# Shaping a minibinder against a Demequina regulator

An arginine projects from a helix of the target, a Fis family transcriptional regulator from Demequina, offering both a charged tip and a long stem to pack against. Our starting point is a 65-residue helical minibinder that lies across it.

Target sequence: MRWERLFDDLEARLAAEQRAELAAEVAERVVAERSAVAMSARLAAHRGGELVLVLEGGLRIRGTLRSVAADGVLLDMDGGEALIPEHAIVVAESLARRVAARGVVESRLRLTSMLRSLAEQRARVVVETGAGTAAGALVGVGADHVDLEGDGPVRTVALAAVRILRAAPERPF

Starting binder: DMTIKELREFGKAITKEIPDLEVAFKLWLNQIEDNAVQNKDPEKQKEIRAFKKKVEKKVKKVMAK

The predicted pose of the binder on its target:
Amino acid sequence: MRWERLFDDLEARLAAEQRAELAAEVAERVVAERSAVAMSARLAAHRGGELVLVLEGGLRIRGTLRSVAADGVLLDMDGGEALIPEHAIVVAESLARRVAARGVVESRLRLTSMLRSLAEQRARVVVETGAGTAAGALVGVGADHVDLEGDGPVRTVALAAVRILRAAPERPF
Amino acid sequence: DMTIKELREFGKAITKEIPDLEVAFKLWLNQIEDNAVQNKDPEKQKEIRAFKKKVEKKVKKVMAK
């Protein structure tokens, strides 16, 4: 009977030591994982929430984060949807440290794939670049550019120069 | 760039994650085309577009019901 209590105490100490070792290992993994974290993983944890982004050129925007694609984000803003290339994002304000996994779709879907869907609809878009704003129907999507048809000749906009592309909702609800 | 196998797996995932099948199929077809456009090798582009045609036929059958 007393020997039984002794063995119970020993087992409790061993279990506590194993828990302490596991907790230390988990803490080390957390630090290593935070060091390797891409901003896109932290953005993914923000899905459905309001976000403020500061873009190249100092433009500050606010919207609800809908998706984190392979190379950019989709926001809902007043007046419609916005596609923002990751390369245009300078600051994400109040971004939490937690991360979320992205499925195969989000992690592999490129902005050009989403833009092809808009082009099939000839959606009207407004594209902001460092050289100014271009507006028109989205009529073409290439490997690294989009074609806009406004009132004049078709304008070809390099995606590398795009800061934000806005599209009105296709239909009111 | 995605392989044909990866594009097939993408299609399974997108039809599972997006409830509207018309939207899911459209995005799948556009992802396939985008991979063809991104690939500079004409033989790979041809393979990817041949796969796109197969997917288009399957989508038409499914949506006809």

That arginine is Arg116. Below, residues numbered above 100 belong to the target, and the rest to the binder. Every structure and binding effect here is a model prediction, so experiments could tell a different story. Each design modifies the current lead, initially the starting binder.

## Around Arg108 and Leu109

Q: Phe10, in binder helix 1, rests on Val105 and Arg108. Gln31, in helix 2, touches Leu109 and hydrogen-bonds to Ser113 and the Arg108 backbone. What does F10Y+Q31E do?

A: Computed binding goes down sharply, with no reliable pose. Burying a new hydroxyl or charge may be costly, but this design cannot separate the two.

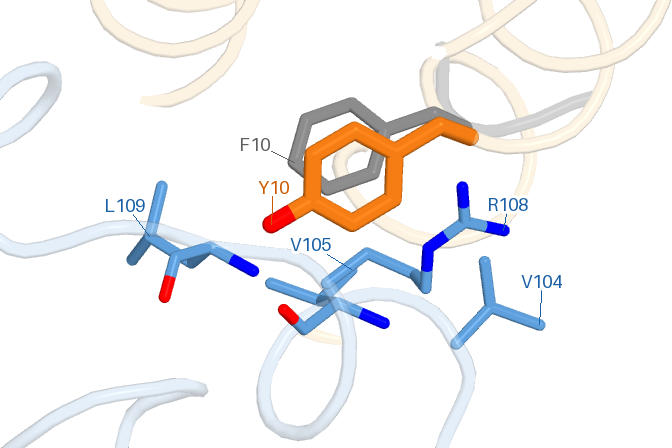
F10Y on the earlier pose near Val104, Val105, Arg108 and Leu109, with the old side chain gray, the new orange and target residues blue. Each close-up shows one of several predicted models, with close polar atoms joined by dashes; a bond that most other predictions lack is treated as absent in the text.

Q: Lys26 only grazes Ser117 and Glu120. What about K26V+Q31E, which again replaces the amide bonded to Arg108 and Ser113?

A: Computed binding falls steeply, and placement is uncertain. Suspicion falls on the shared Q31E, since glutamate cannot donate hydrogen bonds as glutamine does, though it is never tested alone.

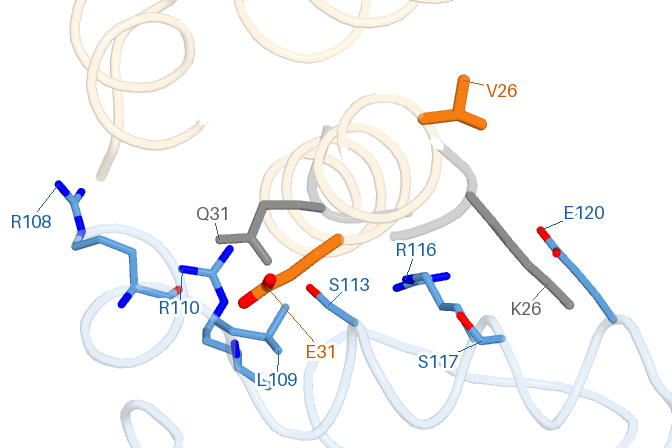
K26V+Q31E on the earlier pose, with Arg108, Leu109, Ser113, Ser117 and Glu120.

Q: Ile14 sits against Val105. What happens with the larger ring of I14F?

A: Computed binding goes down. Phe14 reaches both Val105 and Leu109, and Glu17 gains contact with Gly103 and hydrogen bonds to the Val104 and Val105 backbone. However, Glu6 loses its salt bridge to Arg108, which may outweigh those gains.

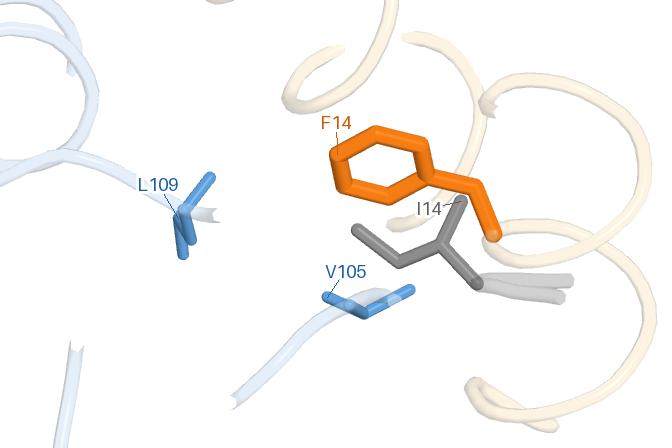
I14F beside Val105 and Leu109.

## The polar patch at Ser113 and Arg116

Q: Met2 leans on Arg108, while Asn30 lies against Arg116 and hydrogen-bonds to Ser117. How does M2D+N30T fare?

A: Computed binding goes far down, leaving no trustworthy pose. Branched threonine may not reproduce the amide's reach, or aspartate may forfeit methionine's packing.

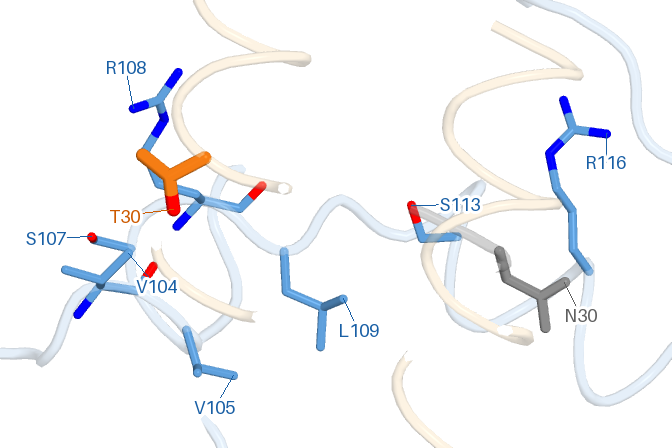
N30T on the earlier pose, with target residues including Leu109, Ser113 and Arg116.

Q: Asp34 forms salt bridges with Arg110 and Arg116, hydrogen-bonds to Thr112 and nestles against Ser113. What follows from D34H?

A: A large drop in computed binding follows, and the binder has no dependable placement. Histidine is bulkier and mostly neutral, so it probably cannot replace a compact negative charge between arginines.

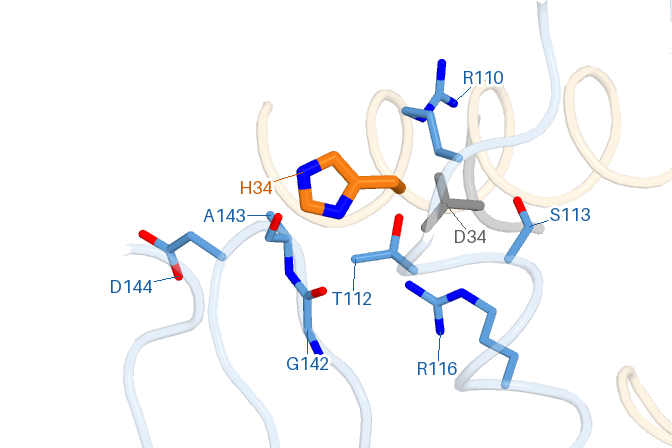
D34H on the earlier pose, among Arg110, Thr112, Ser113 and Arg116.

Q: Phe25 has no lasting target contact, whereas Gln31 meets Arg108, Leu109 and Ser113. Where does F25H+Q31N take us?

A: Computed binding goes up, making this the current lead. His25 stays clear of the target, and Asn31 retains only the Ser113 hydrogen bond. Meanwhile Phe10 and Leu27 gain contact with Leu109, and Glu33 with Arg116. A shorter amide may let the helices settle closer, although either mutation could be responsible.

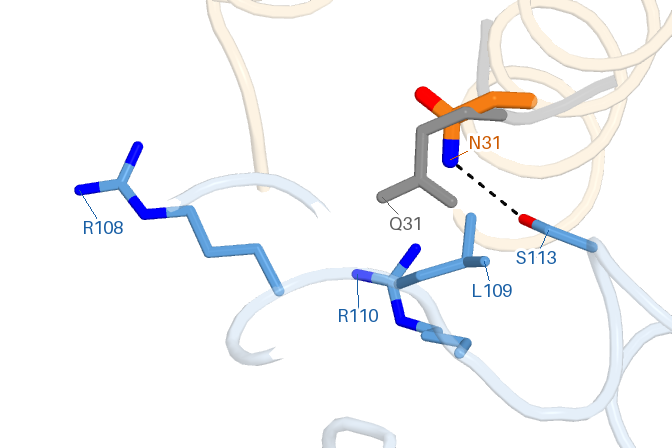
Q31N with Arg108, Leu109, Arg110 and Ser113.

## From Val105 to the target's tail

Q: Ile14 still touches Val105. What does I14F do with His25 and Asn31 in place?

A: This time computed binding goes up, and Phe14 joins the current lead. The ring again spans Val105 and Leu109, while Glu17 gains packing against Gly103 and Val104 and a bond to the Val105 backbone. Met2 leaves Arg108, and Phe10 leaves Leu109. The earlier mutations may have changed how the ring fits, so a substitution must be judged in its background.

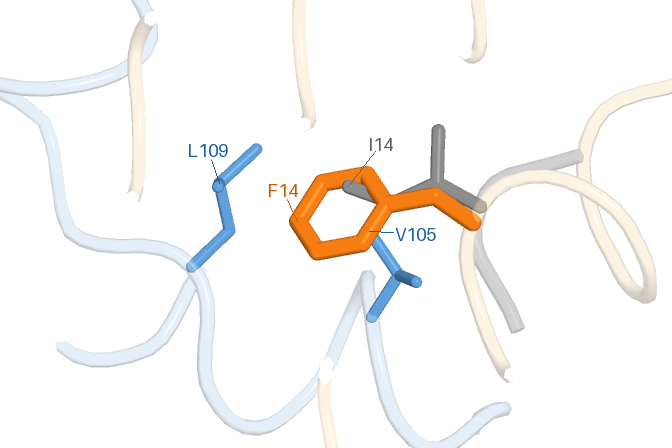
I14F against Val105 and Leu109.

Q: Val23 just brushes Phe173 at the target's tail. Does V23W change anything?

A: Computed binding holds about level, and the current lead stays. Trp23 now lies against Arg171, but an added contact need not bring a net gain.

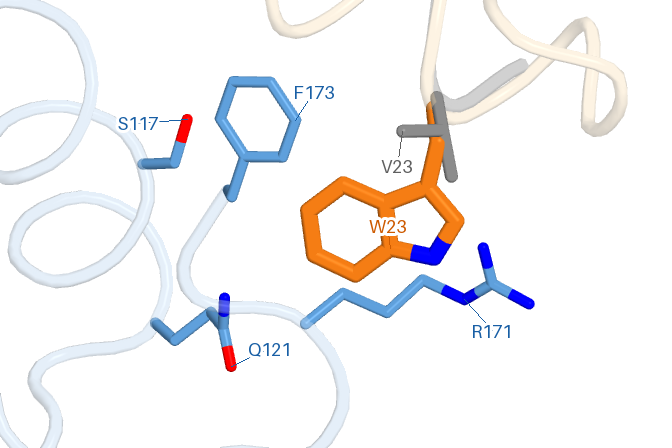
V23W near Ser117, Gln121, Arg171 and Phe173.

Q: Leu21 makes no stable target contact, and Val23 still skims Phe173. What about L21P+V23W?

A: Again computed binding is essentially unchanged, so neither mutation is kept. Pro21 remains off the interface, while Trp23 spreads over Ser117, Arg171, Pro172 and Phe173. The contacts do not explain why this brings no benefit.

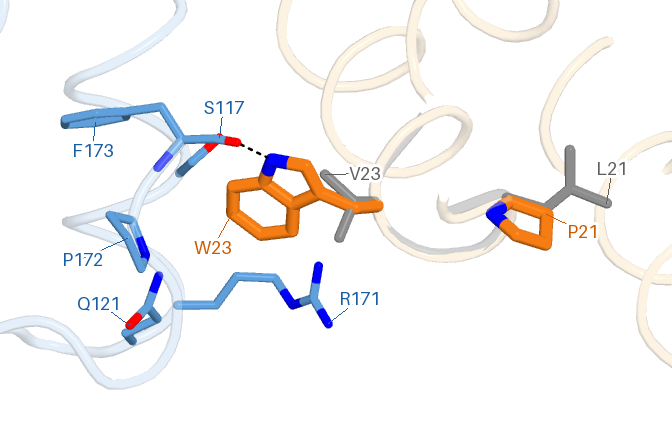
L21P+V23W with Ser117, Gln121, Arg171, Pro172 and Phe173.

## The Val104 patch and the binder's acidic side chains

Q: Glu17 touches Gly103 and Val104 and hydrogen-bonds to the Val104 and Val105 backbone. Asn30 rests on Arg116 and bonds to Ser117 and Glu120. What do you expect from E17K+N30D?

A: Computed binding plunges, and no convincing pose emerges. Lysine cannot accept hydrogen bonds from backbone NH groups, and aspartate would put negative charge near Glu120. Either could account for the loss.

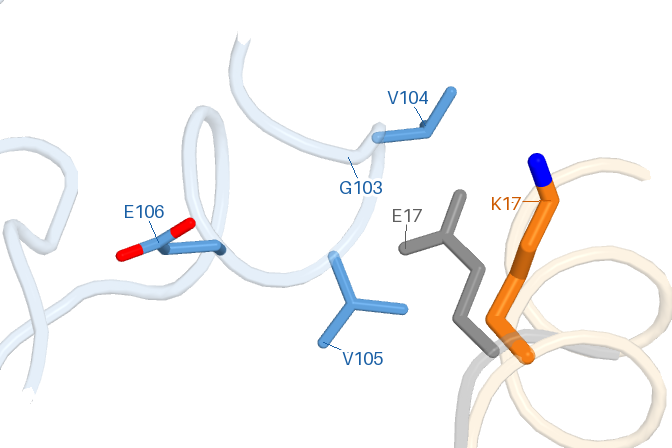
E17K on the earlier pose, beside Gly103, Val104, Val105 and Glu106.

Q: Phe10 covers Val104, Val105 and Arg108. How does F10Q compare?

A: Computed binding goes down a long way. Gln10 only skims Val104 and Arg108, although Asp34 gains packing against Arg116. A polar amide is probably a poor cover for this greasy surface.

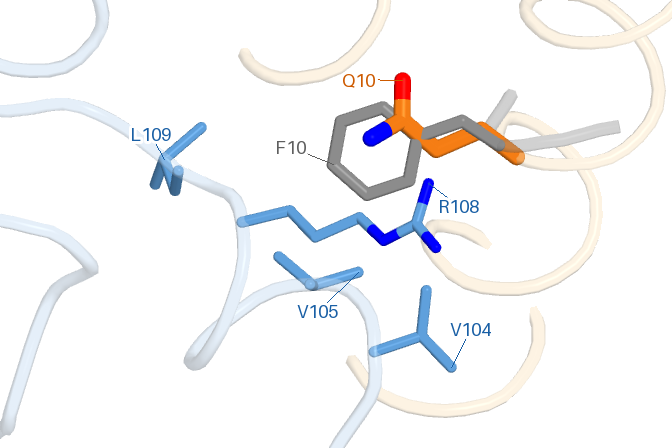
F10Q facing Val104, Val105, Arg108 and Leu109.

Q: And F10L, which puts an aliphatic side chain where that ring meets the valines and Arg108?

A: Computed binding goes down, though less than with glutamine. Leu10 keeps Val104 and Arg108 but misses Val105; elsewhere, Asp34 settles against Arg116 and Gln38 against Rrg110's side of the interface. Hydrophobicity seems to supply part of what this position needs, and the ring's breadth the rest.

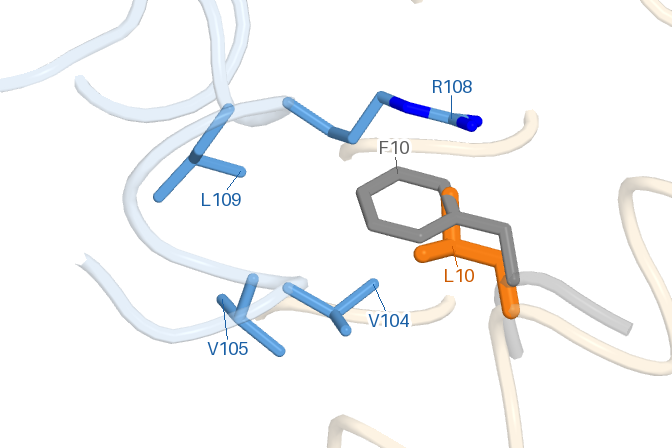
F10L facing Val104, Val105, Arg108 and Leu109.

Q: Glu17 bonds to the target backbone, and Asp34 pairs with Arg110 and Arg116. What if E17Q+D34N turns both acids into amides?

A: Computed binding drops heavily, without a credible pose. Since the shapes hardly change, charge or hydrogen-bond acceptance probably matters at one or both positions, consistent with D34H.

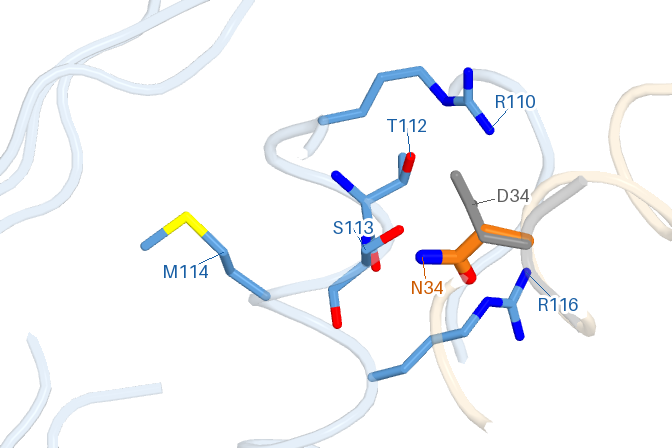
D34N on the earlier pose, among Arg110, Thr112, Ser113 and Arg116.

Q: Phe14 lies across Val105 and Leu109. What comes of exchanging rings with F14H?

A: Computed binding goes sharply down, and the pose becomes uncertain. These hydrocarbon neighbors likely favor a nonpolar partner over a smaller, polar ring.

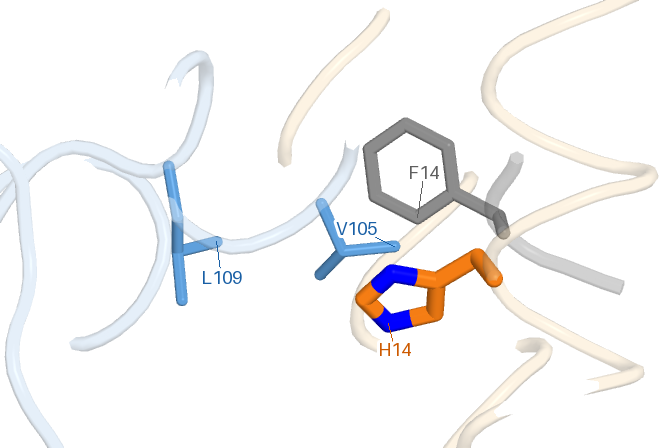
F14H on the earlier pose, beside Val105 and Leu109.

## The rim of the interface

Q: Thr15 has no persistent contact with the target. What does T15V do?

A: Computed binding stays about the same, and the current lead stands. Val15 also makes no lasting contact, which plausibly explains the indifference.

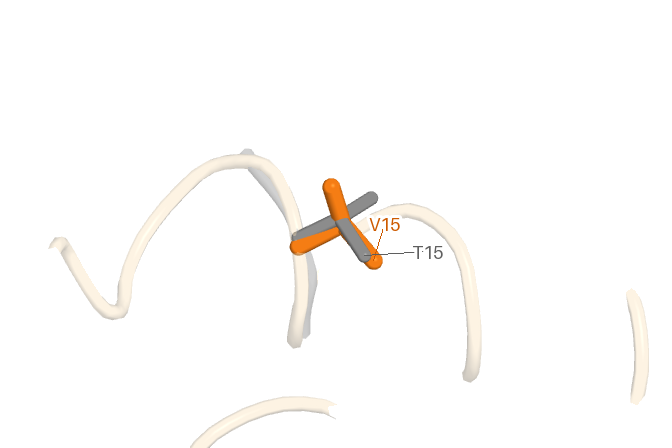
T15V, with no target residue near enough to draw.

Q: Thr15 and Val62, the latter in helix 3, lack steady target contacts, and Val23 lightly meets Phe173. What about T15V+V23W+V62I?

A: Computed binding goes up, and all three mutations are kept. Trp23 packs against Arg171 and Phe173, and Asp20 gains a salt bridge to Arg171; Val15 and Ile62 stay off the interface. T15V and V23W each changed little alone, and V62I is never isolated. Together they may adjust how the binder presents itself to the tail.

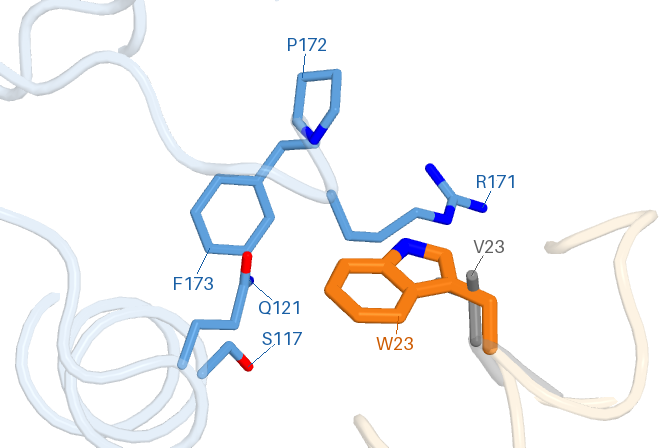
V23W near Ser117, Gln121, Arg171, Pro172 and Phe173.

## The whole interface

This last design is the best overall, carrying I14F+T15V+V23W+F25H+Q31N+V62I. Its computed binding is far above the start, and its interface is confidently predicted.

Final binder: DMTIKELREFGKAFVKEIPDLEWAHKLWLNNIEDNAVQNKDPEKQKEIRAFKKKVEKKVKKIMAK

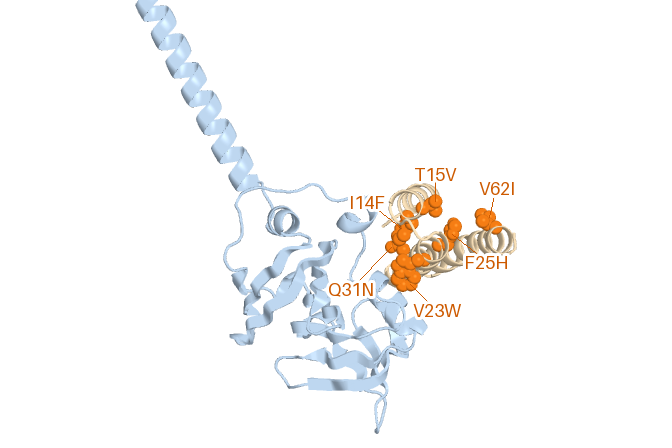
The final complex, with the target pale blue, the binder pale orange and side chains that differ from the start as orange spheres.

So what does this target want? On binder helix 1, the predictions favor nonpolar rings over Val104, Val105, Arg108 and Leu109: Phe10, joined by Phe14 once His25 and Asn31 are present. Beside them, Glu17 accepts hydrogen bonds from the target backbone.

On helix 2, they favor a compact acid, Asp34, between Arg110 and Arg116. Small amides accompany it in the best model, with Asn30 bonding to Ser117 and Glu120, and Asn31 now resting on Leu109. Val37 and Gln38 extend the interface to Ala143. Trp23 and Asp20 engage the tail, though tryptophan accompanies a predicted gain only in combination.

The predictions argue against polar replacements for either phenylalanine, a smaller side chain at position 10, and histidine at 34. More tentatively, because those mutations come in pairs, they discourage removing the charge at 17 or adding an acid at 30 or 31.